Mutating a minibinder against DUF4926

The target is the bacterial protein DUF4926, possibly a single domain of a longer chain: MIPDIGDIIELVTDIPEKNLRAGVRGAVVHCHGNDVYEIEFTDENGETLDFSALHAKHFIVVWRAETRQWIPIAEQTSALVAGLPDDAAKEVLDFARFLFMRNYQSAGYKVLRKNSLSQHKHHTQIV

The starting design is a helical minibinder of 64 residues: MIPAREMLDYVRRRKREAGPEERAALNGISRPDLYLLMRDSPTLEDFAERLAERVAKEAARRAQ

The site on the target spans strands and loops, mixing nonpolar side chains such as V29, F51 and W63 with charged ones such as E40, E47 and R68. The binder meets it with its first and third helices. All structures and outcomes here are computed predictions, and none has been checked by experiment. Each round mutates the template, meaning the best design so far, and compares the variant with it.

Round 1 tries L8G in the binder's first helix, where the leucine rests against the target's F51. The predicted consequence for complex formation is a loss, and the template stays. The variant has no reliable placement on the target. Glycine offers no side chain to cover an aromatic ring and tends to loosen helices, and either effect could be responsible.

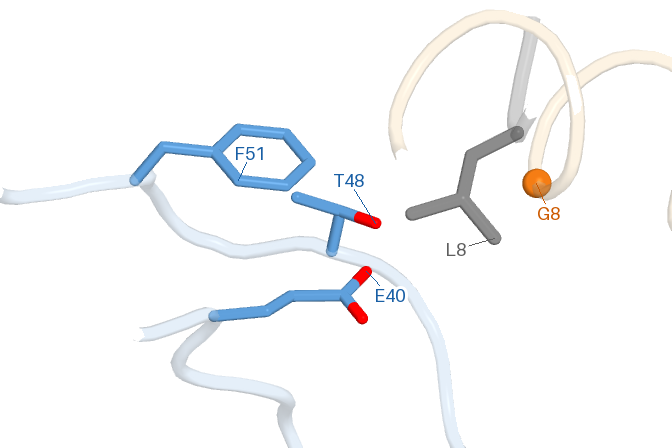
L8G beside the target's E40, T48 and F51, with the old side chain in gray, the new one in orange and target residues in blue. Here and below, any dashes link polar atoms that lie close in one sampled model; the text follows the consensus of the predictions, so the two can differ.

Round 2 tries R31N in the third helix. The arginine forms a salt bridge with the target's E40 and hydrogen bonds to its T48 and G46 backbone. After R31N, the binder is predicted to bind more loosely, so the mutation is dropped. Its position on the target becomes uncertain. Asparagine can hydrogen bond, but it is neutral and probably too short to span these partners.

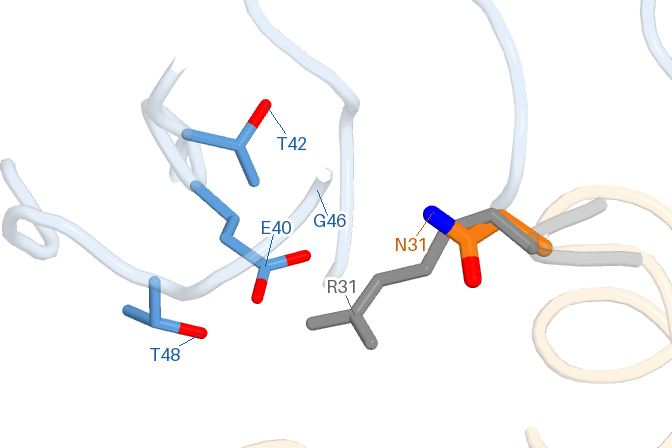
R31N with the target's E40, T42, G46 and T48.

Round 3 tries P3S at the start of the first helix, where the proline has no lasting contact with the target. With serine in place, predicted affinity holds, and the template is unchanged. Serine makes no lasting contact either, which suggests that proline itself is dispensable here.

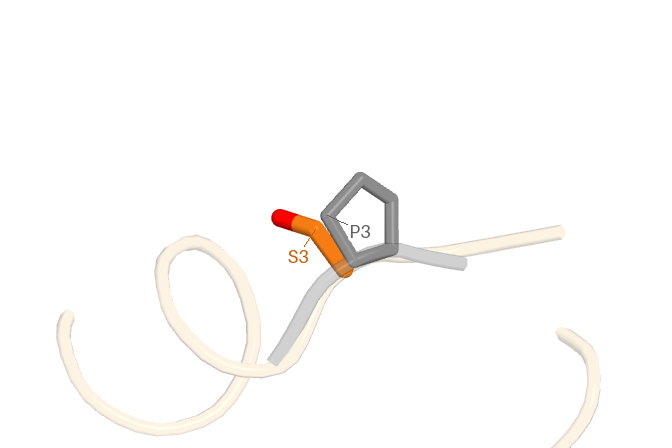
P3S, with no target residue near enough to draw.

Round 4 tries P32Q in the third helix, where the proline lies against the target's W63. Modelled engagement of the target wanes, and the variant is set aside. No dependable arrangement of the complex emerges. A flexible, polar glutamine is plausibly a poorer partner for tryptophan than proline's compact hydrocarbon ring.

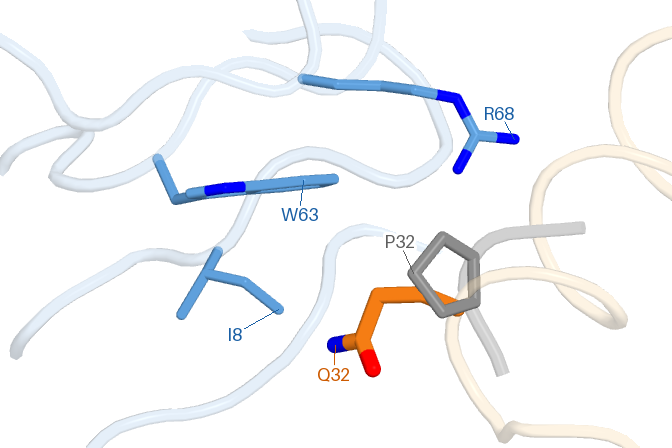
P32Q with the target's I8, W63 and R68.

Round 5 tries R54E in the fourth helix, at a position with no regular target contact. Set against the template, the variant is about equal in predicted binding and is not adopted. The glutamate also stays clear of the target, which probably explains why even a charge reversal matters so little.

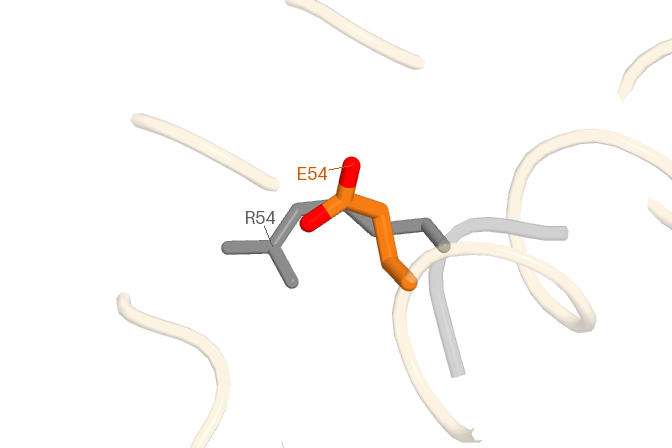
R54E, with no target residue within drawing range.

Round 6 tries P3L, again replacing the proline that sits off the interface. The computed consequence is a gain in binding, and the variant becomes the template. The leucine makes no steady target contact, but its neighbor I2 now settles against the target's H30, H32 and E38. Leucine may favor a local backbone shape that presents I2. Since serine brought no gain, simply removing proline seems insufficient.

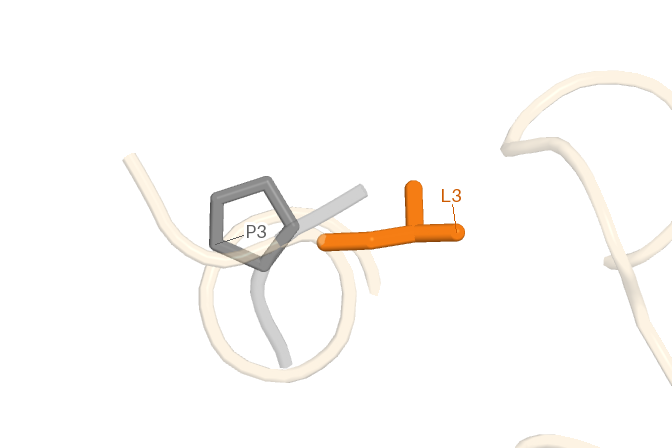
P3L, with no target residue close enough to be shown.

Round 7 combines I2P, L8F and K15G. In the template, I2 lies in the N-terminal loop against the target's H30, H32 and E38. In the first helix, L8 touches the target's E40 and F51, and K15 pairs with its E47. After these mutations, the binder is expected to bind much more loosely, and none is kept. The complex cannot be modelled with confidence. A stiffened loop, a bulkier side chain and a missing charge could each contribute, and this round cannot separate them.

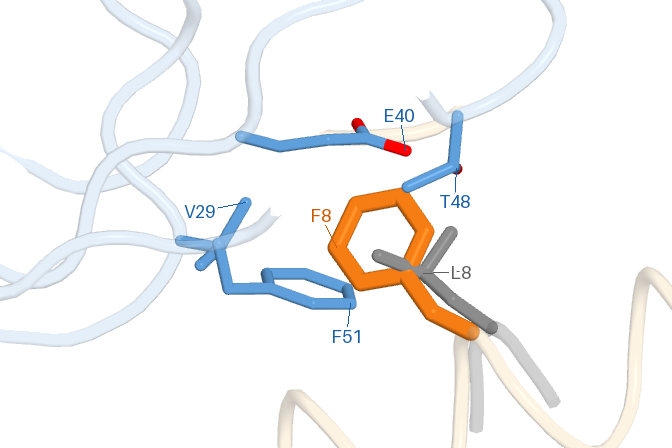
L8F with the target's V29, E40, T48 and F51.

Round 8 tries I2R alone, replacing the isoleucine that covers the target's H30, H32 and E38. Predicted affinity falls, and the template keeps I2. The arginine finds no stable contact, despite the negative charge available on E38. This patch appears to reward nonpolar packing more than an opposite charge.

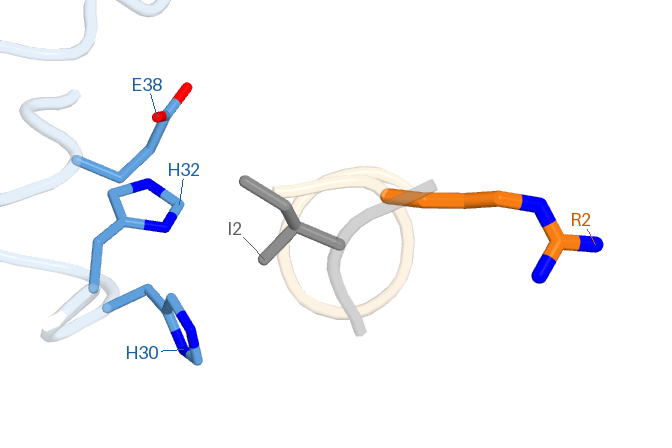
I2R with the target's H30, H32 and E38.

Round 9 tries P32W at the proline that meets the target's W63. Predicted engagement wanes sharply, and the mutation is discarded. The variant has no trustworthy bound position. Tryptophan is largely nonpolar, but its double ring may be too big for the space. Together with the glutamine result, this suggests that both size and polarity matter.

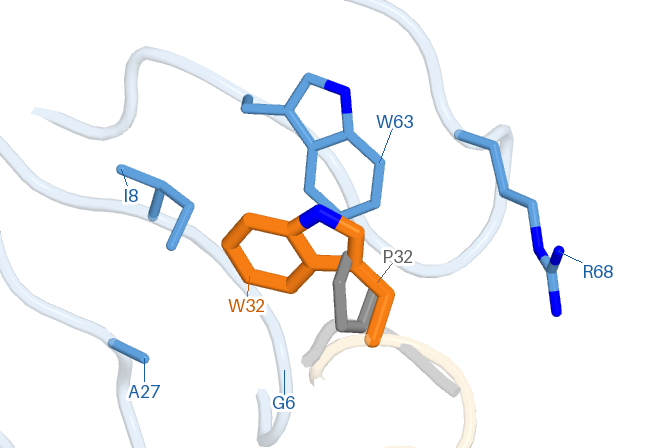
P32W with the target's G6, I8, A27, W63 and R68.

Round 10 tries S30T in the loop just before the third helix, where the serine grazes the target's R68. In predicted binding, the variant is essentially indistinguishable from the template, which stays. Threonine also only brushes R68. Exchanging one small, neutral hydroxyl side chain for another presumably offers the arginine nothing new.

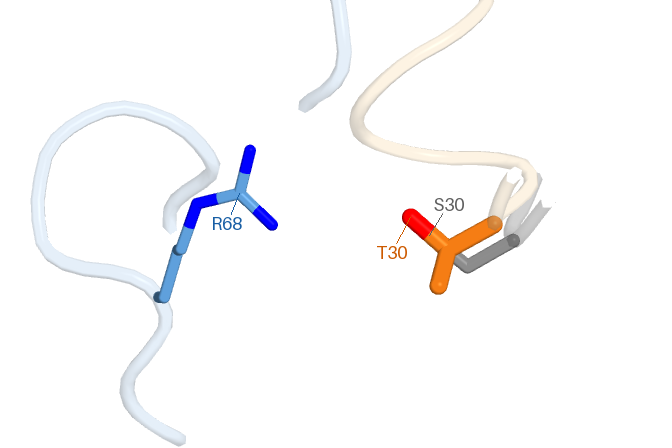
S30T with the target's R68.

Round 11 tries P32V, another replacement for the proline against the target's W63. The predicted effect on complex formation is a gain, and V32 enters the template. Valine keeps the W63 contact and also reaches the target's A65. Being compact and nonpolar, it probably fills this spot without the polarity of glutamine or the bulk of tryptophan.

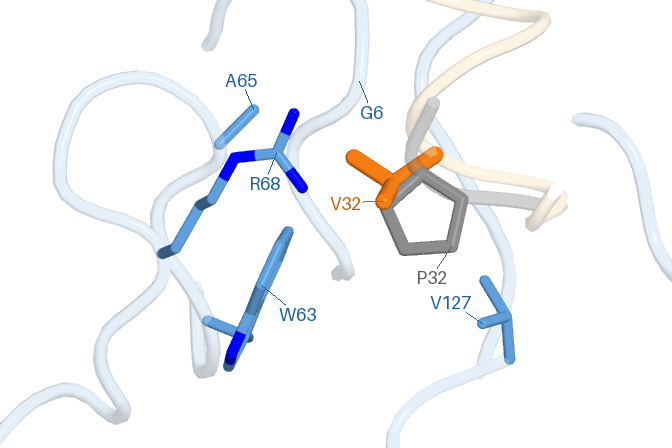
P32V with the target's G6, W63, A65, R68 and V127.

Round 12 tries S30E, where the loop serine has no persistent target contact in the current template. After S30E, the binder is predicted to bind more tightly, and the mutation is carried forward. The glutamate forms a salt bridge with the target's R68, and the binder's adjacent R31 gains packing against the target's T42 and G46. Glutamate has the reach and negative charge that serine and threonine lack, which likely accounts for the difference.

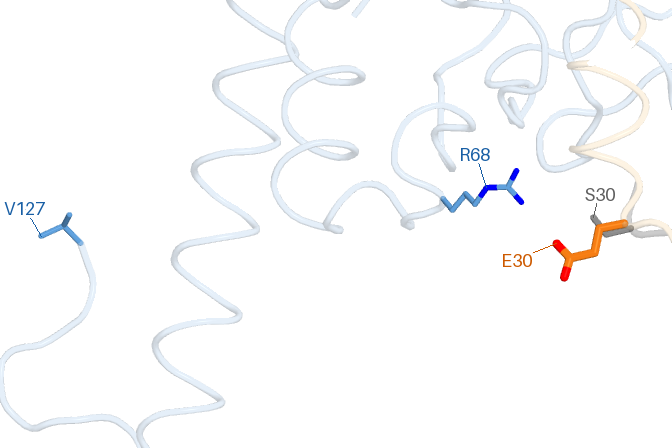
S30E with the target's R68 and V127.

Round 13 tries L36G in the third helix, where the leucine only skims the target's I5 and R68. Computed affinity falls steeply, so L36 stays. Glycine has no steady target contact, and the binder's R31 loses its packing on the target's T42 and G46. Such light direct contacts hardly explain so large a loss. More likely, leucine supports the helix that presents the neighboring interface residues.

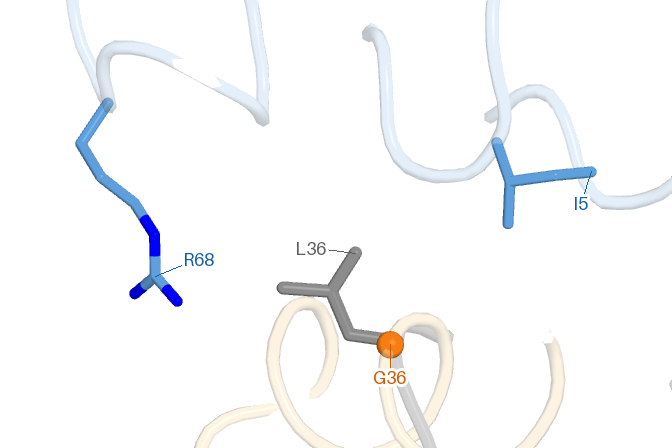
L36G with the target's I5 and R68.

Round 14 combines R5H and R12L in the first helix with D33G in the third. The binder's R5 forms a salt bridge with the target's E38 and lies against its F51. R12 grazes the target's E47 and T48, and D33 pairs with its R68. Modelled engagement drops greatly, and the template stands. No convincing docked structure results. Removing charged partners for E38 and R68 is a plausible cause, but no single mutation can be blamed.

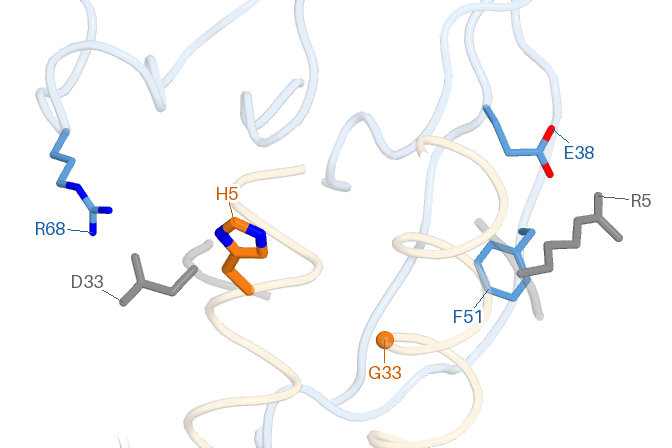
R5H and D33G, with the variant laid onto the earlier design's pose, beside the target's E38, F51 and R68.

Round 15 combines I2L, V32R and R61L. The binder's I2 covers the target's H30, H32 and E38, V32 sits against its W63 and A65, and R61 in the fourth helix has no steady contact. Compared with the template, predicted binding is far inferior, and the variant is rejected. L2 keeps the isoleucine's partners, and L61 remains off the interface. R32 touches the target's I8 and W63 but not A65. The binder's Y35 gains contact with the target's I8, and L36 with W63 and A65. Meanwhile, the binder's E30 and D33 lose their salt bridges to the target's R68, and R31 loses its packing on T42. A long, positive side chain near R68 makes V32R the natural suspect, though it is not tested alone.

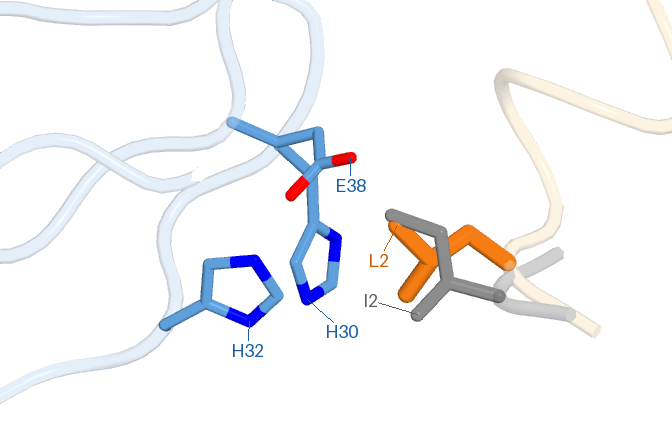
I2L with the target's H30, H32 and E38.

Round 16 tries Y35I in the third helix. The tyrosine lies across the target's G6, A27 and V29 and hydrogen bonds to its E40. The predicted consequence is a large loss of binding, and Y35 is retained. Isoleucine keeps only the V29 contact. Although the binder's V32 picks up the target's G6, I2 leaves the target's H30 and H32, and R5 loses its salt bridge to E38. Tyrosine's broad ring and hydroxyl seem to seat the binder in a way that isoleucine cannot.

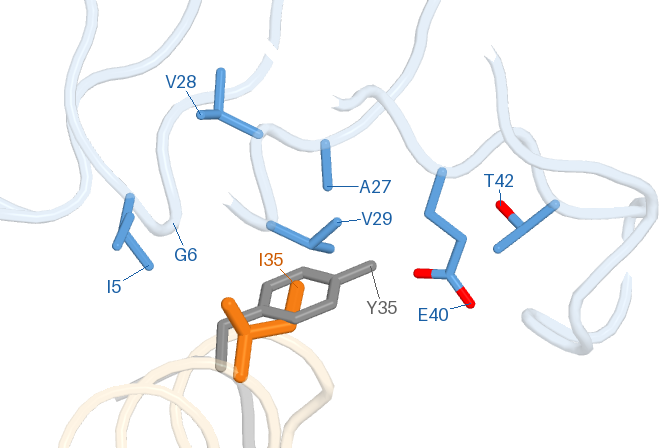
Y35I with the target's I5, G6, A27, V28, V29, E40 and T42.

Round 17 combines R31Q, Y35S and R39M, all in the third helix. The binder's R31 engages the target's E40, T42, G46 and T48, Y35 meets its G6, A27, V29 and E40, and R39 rests on its I5. After these mutations, binding is expected to be far weaker, and all are dropped. The binder cannot be placed reliably. The result agrees with the earlier losses at positions 31 and 35, but it does not show what R39M does alone.

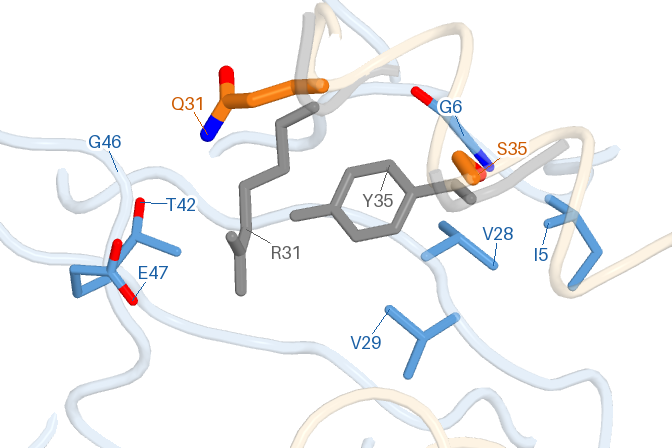
R31Q and Y35S, with the variant overlaid on the earlier design's pose, beside the target's I5, G6, V28, V29, T42, G46 and E47.

Round 18 combines R5K and D9E in the first helix with E49G in the fourth. The binder's R5 pairs with the target's E38 and touches its F51, while D9 and E49 have no lasting target contact. Predicted affinity rises, and the variant becomes the template. K5 preserves both interactions and also packs against E38, while E9 and G49 stay off the interface. Lysine may fit more closely while keeping the positive charge, but the credit belongs to the mutations as a group.

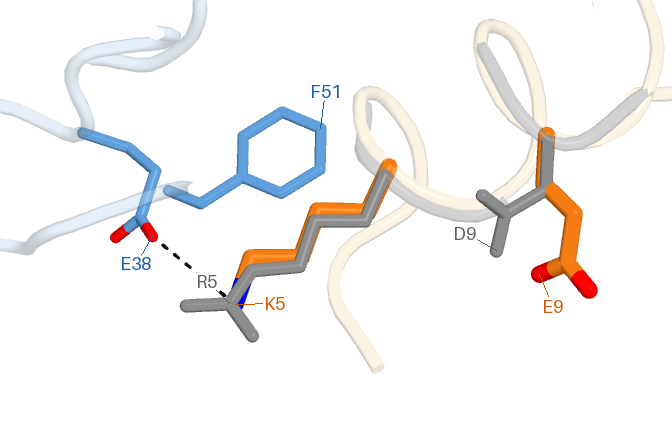
R5K and D9E with the target's E38 and F51.

The best design overall carries P3L, R5K, D9E, S30E, P32V and E49G. It is predicted to bind far better than the starting design, with a confidently modelled interface.

Its sequence is: MILAKEMLEYVRRRKREAGPEERAALNGIERVDLYLLMRDSPTLEDFAGRLAERVAKEAARRAQ

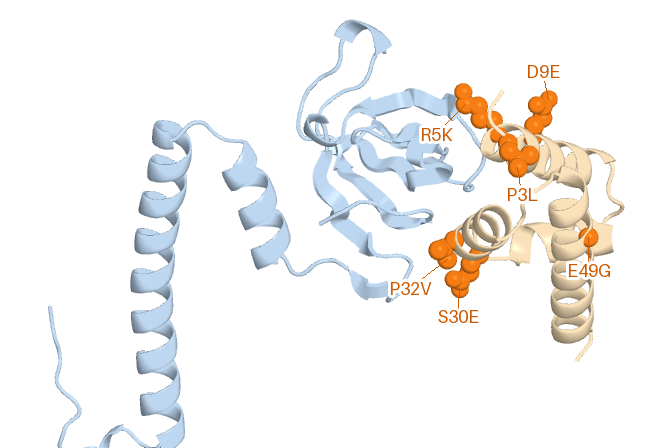
The whole final complex, with the target in pale blue, the binder in pale orange and side chains that differ from the start as orange spheres.

Against this target, the predictions favor an interface built around the binder's third helix. Position 31 suits arginine, which reaches the target's E40, T42, G46 and T48. Position 35 suits tyrosine, with its ring over the target's G6, A27 and V29 and its hydroxyl at E40. Position 32 calls for a small nonpolar side chain, valine being the best tried, against the target's W63 and A65. Acidic residues at binder positions 30 and 33 pair with the target's R68, and leucine at 36 appears to support the arrangement.

Near the binder's N-terminus, the models favor nonpolar side chains at position 2, against the target's H30, H32 and E38, and at position 8, against its F51, with leucine at 3 helping indirectly. Lysines at binder positions 5 and 15 pair with the target's E38 and E47, though neither is tested alone. The binder's A4 and R39 complete the packing on the target's V29 and I5. The predictions disfavor glycine at binder positions 8 and 36, arginine at 2, bulky or polar residues at 32, and shorter replacements for R31 or Y35.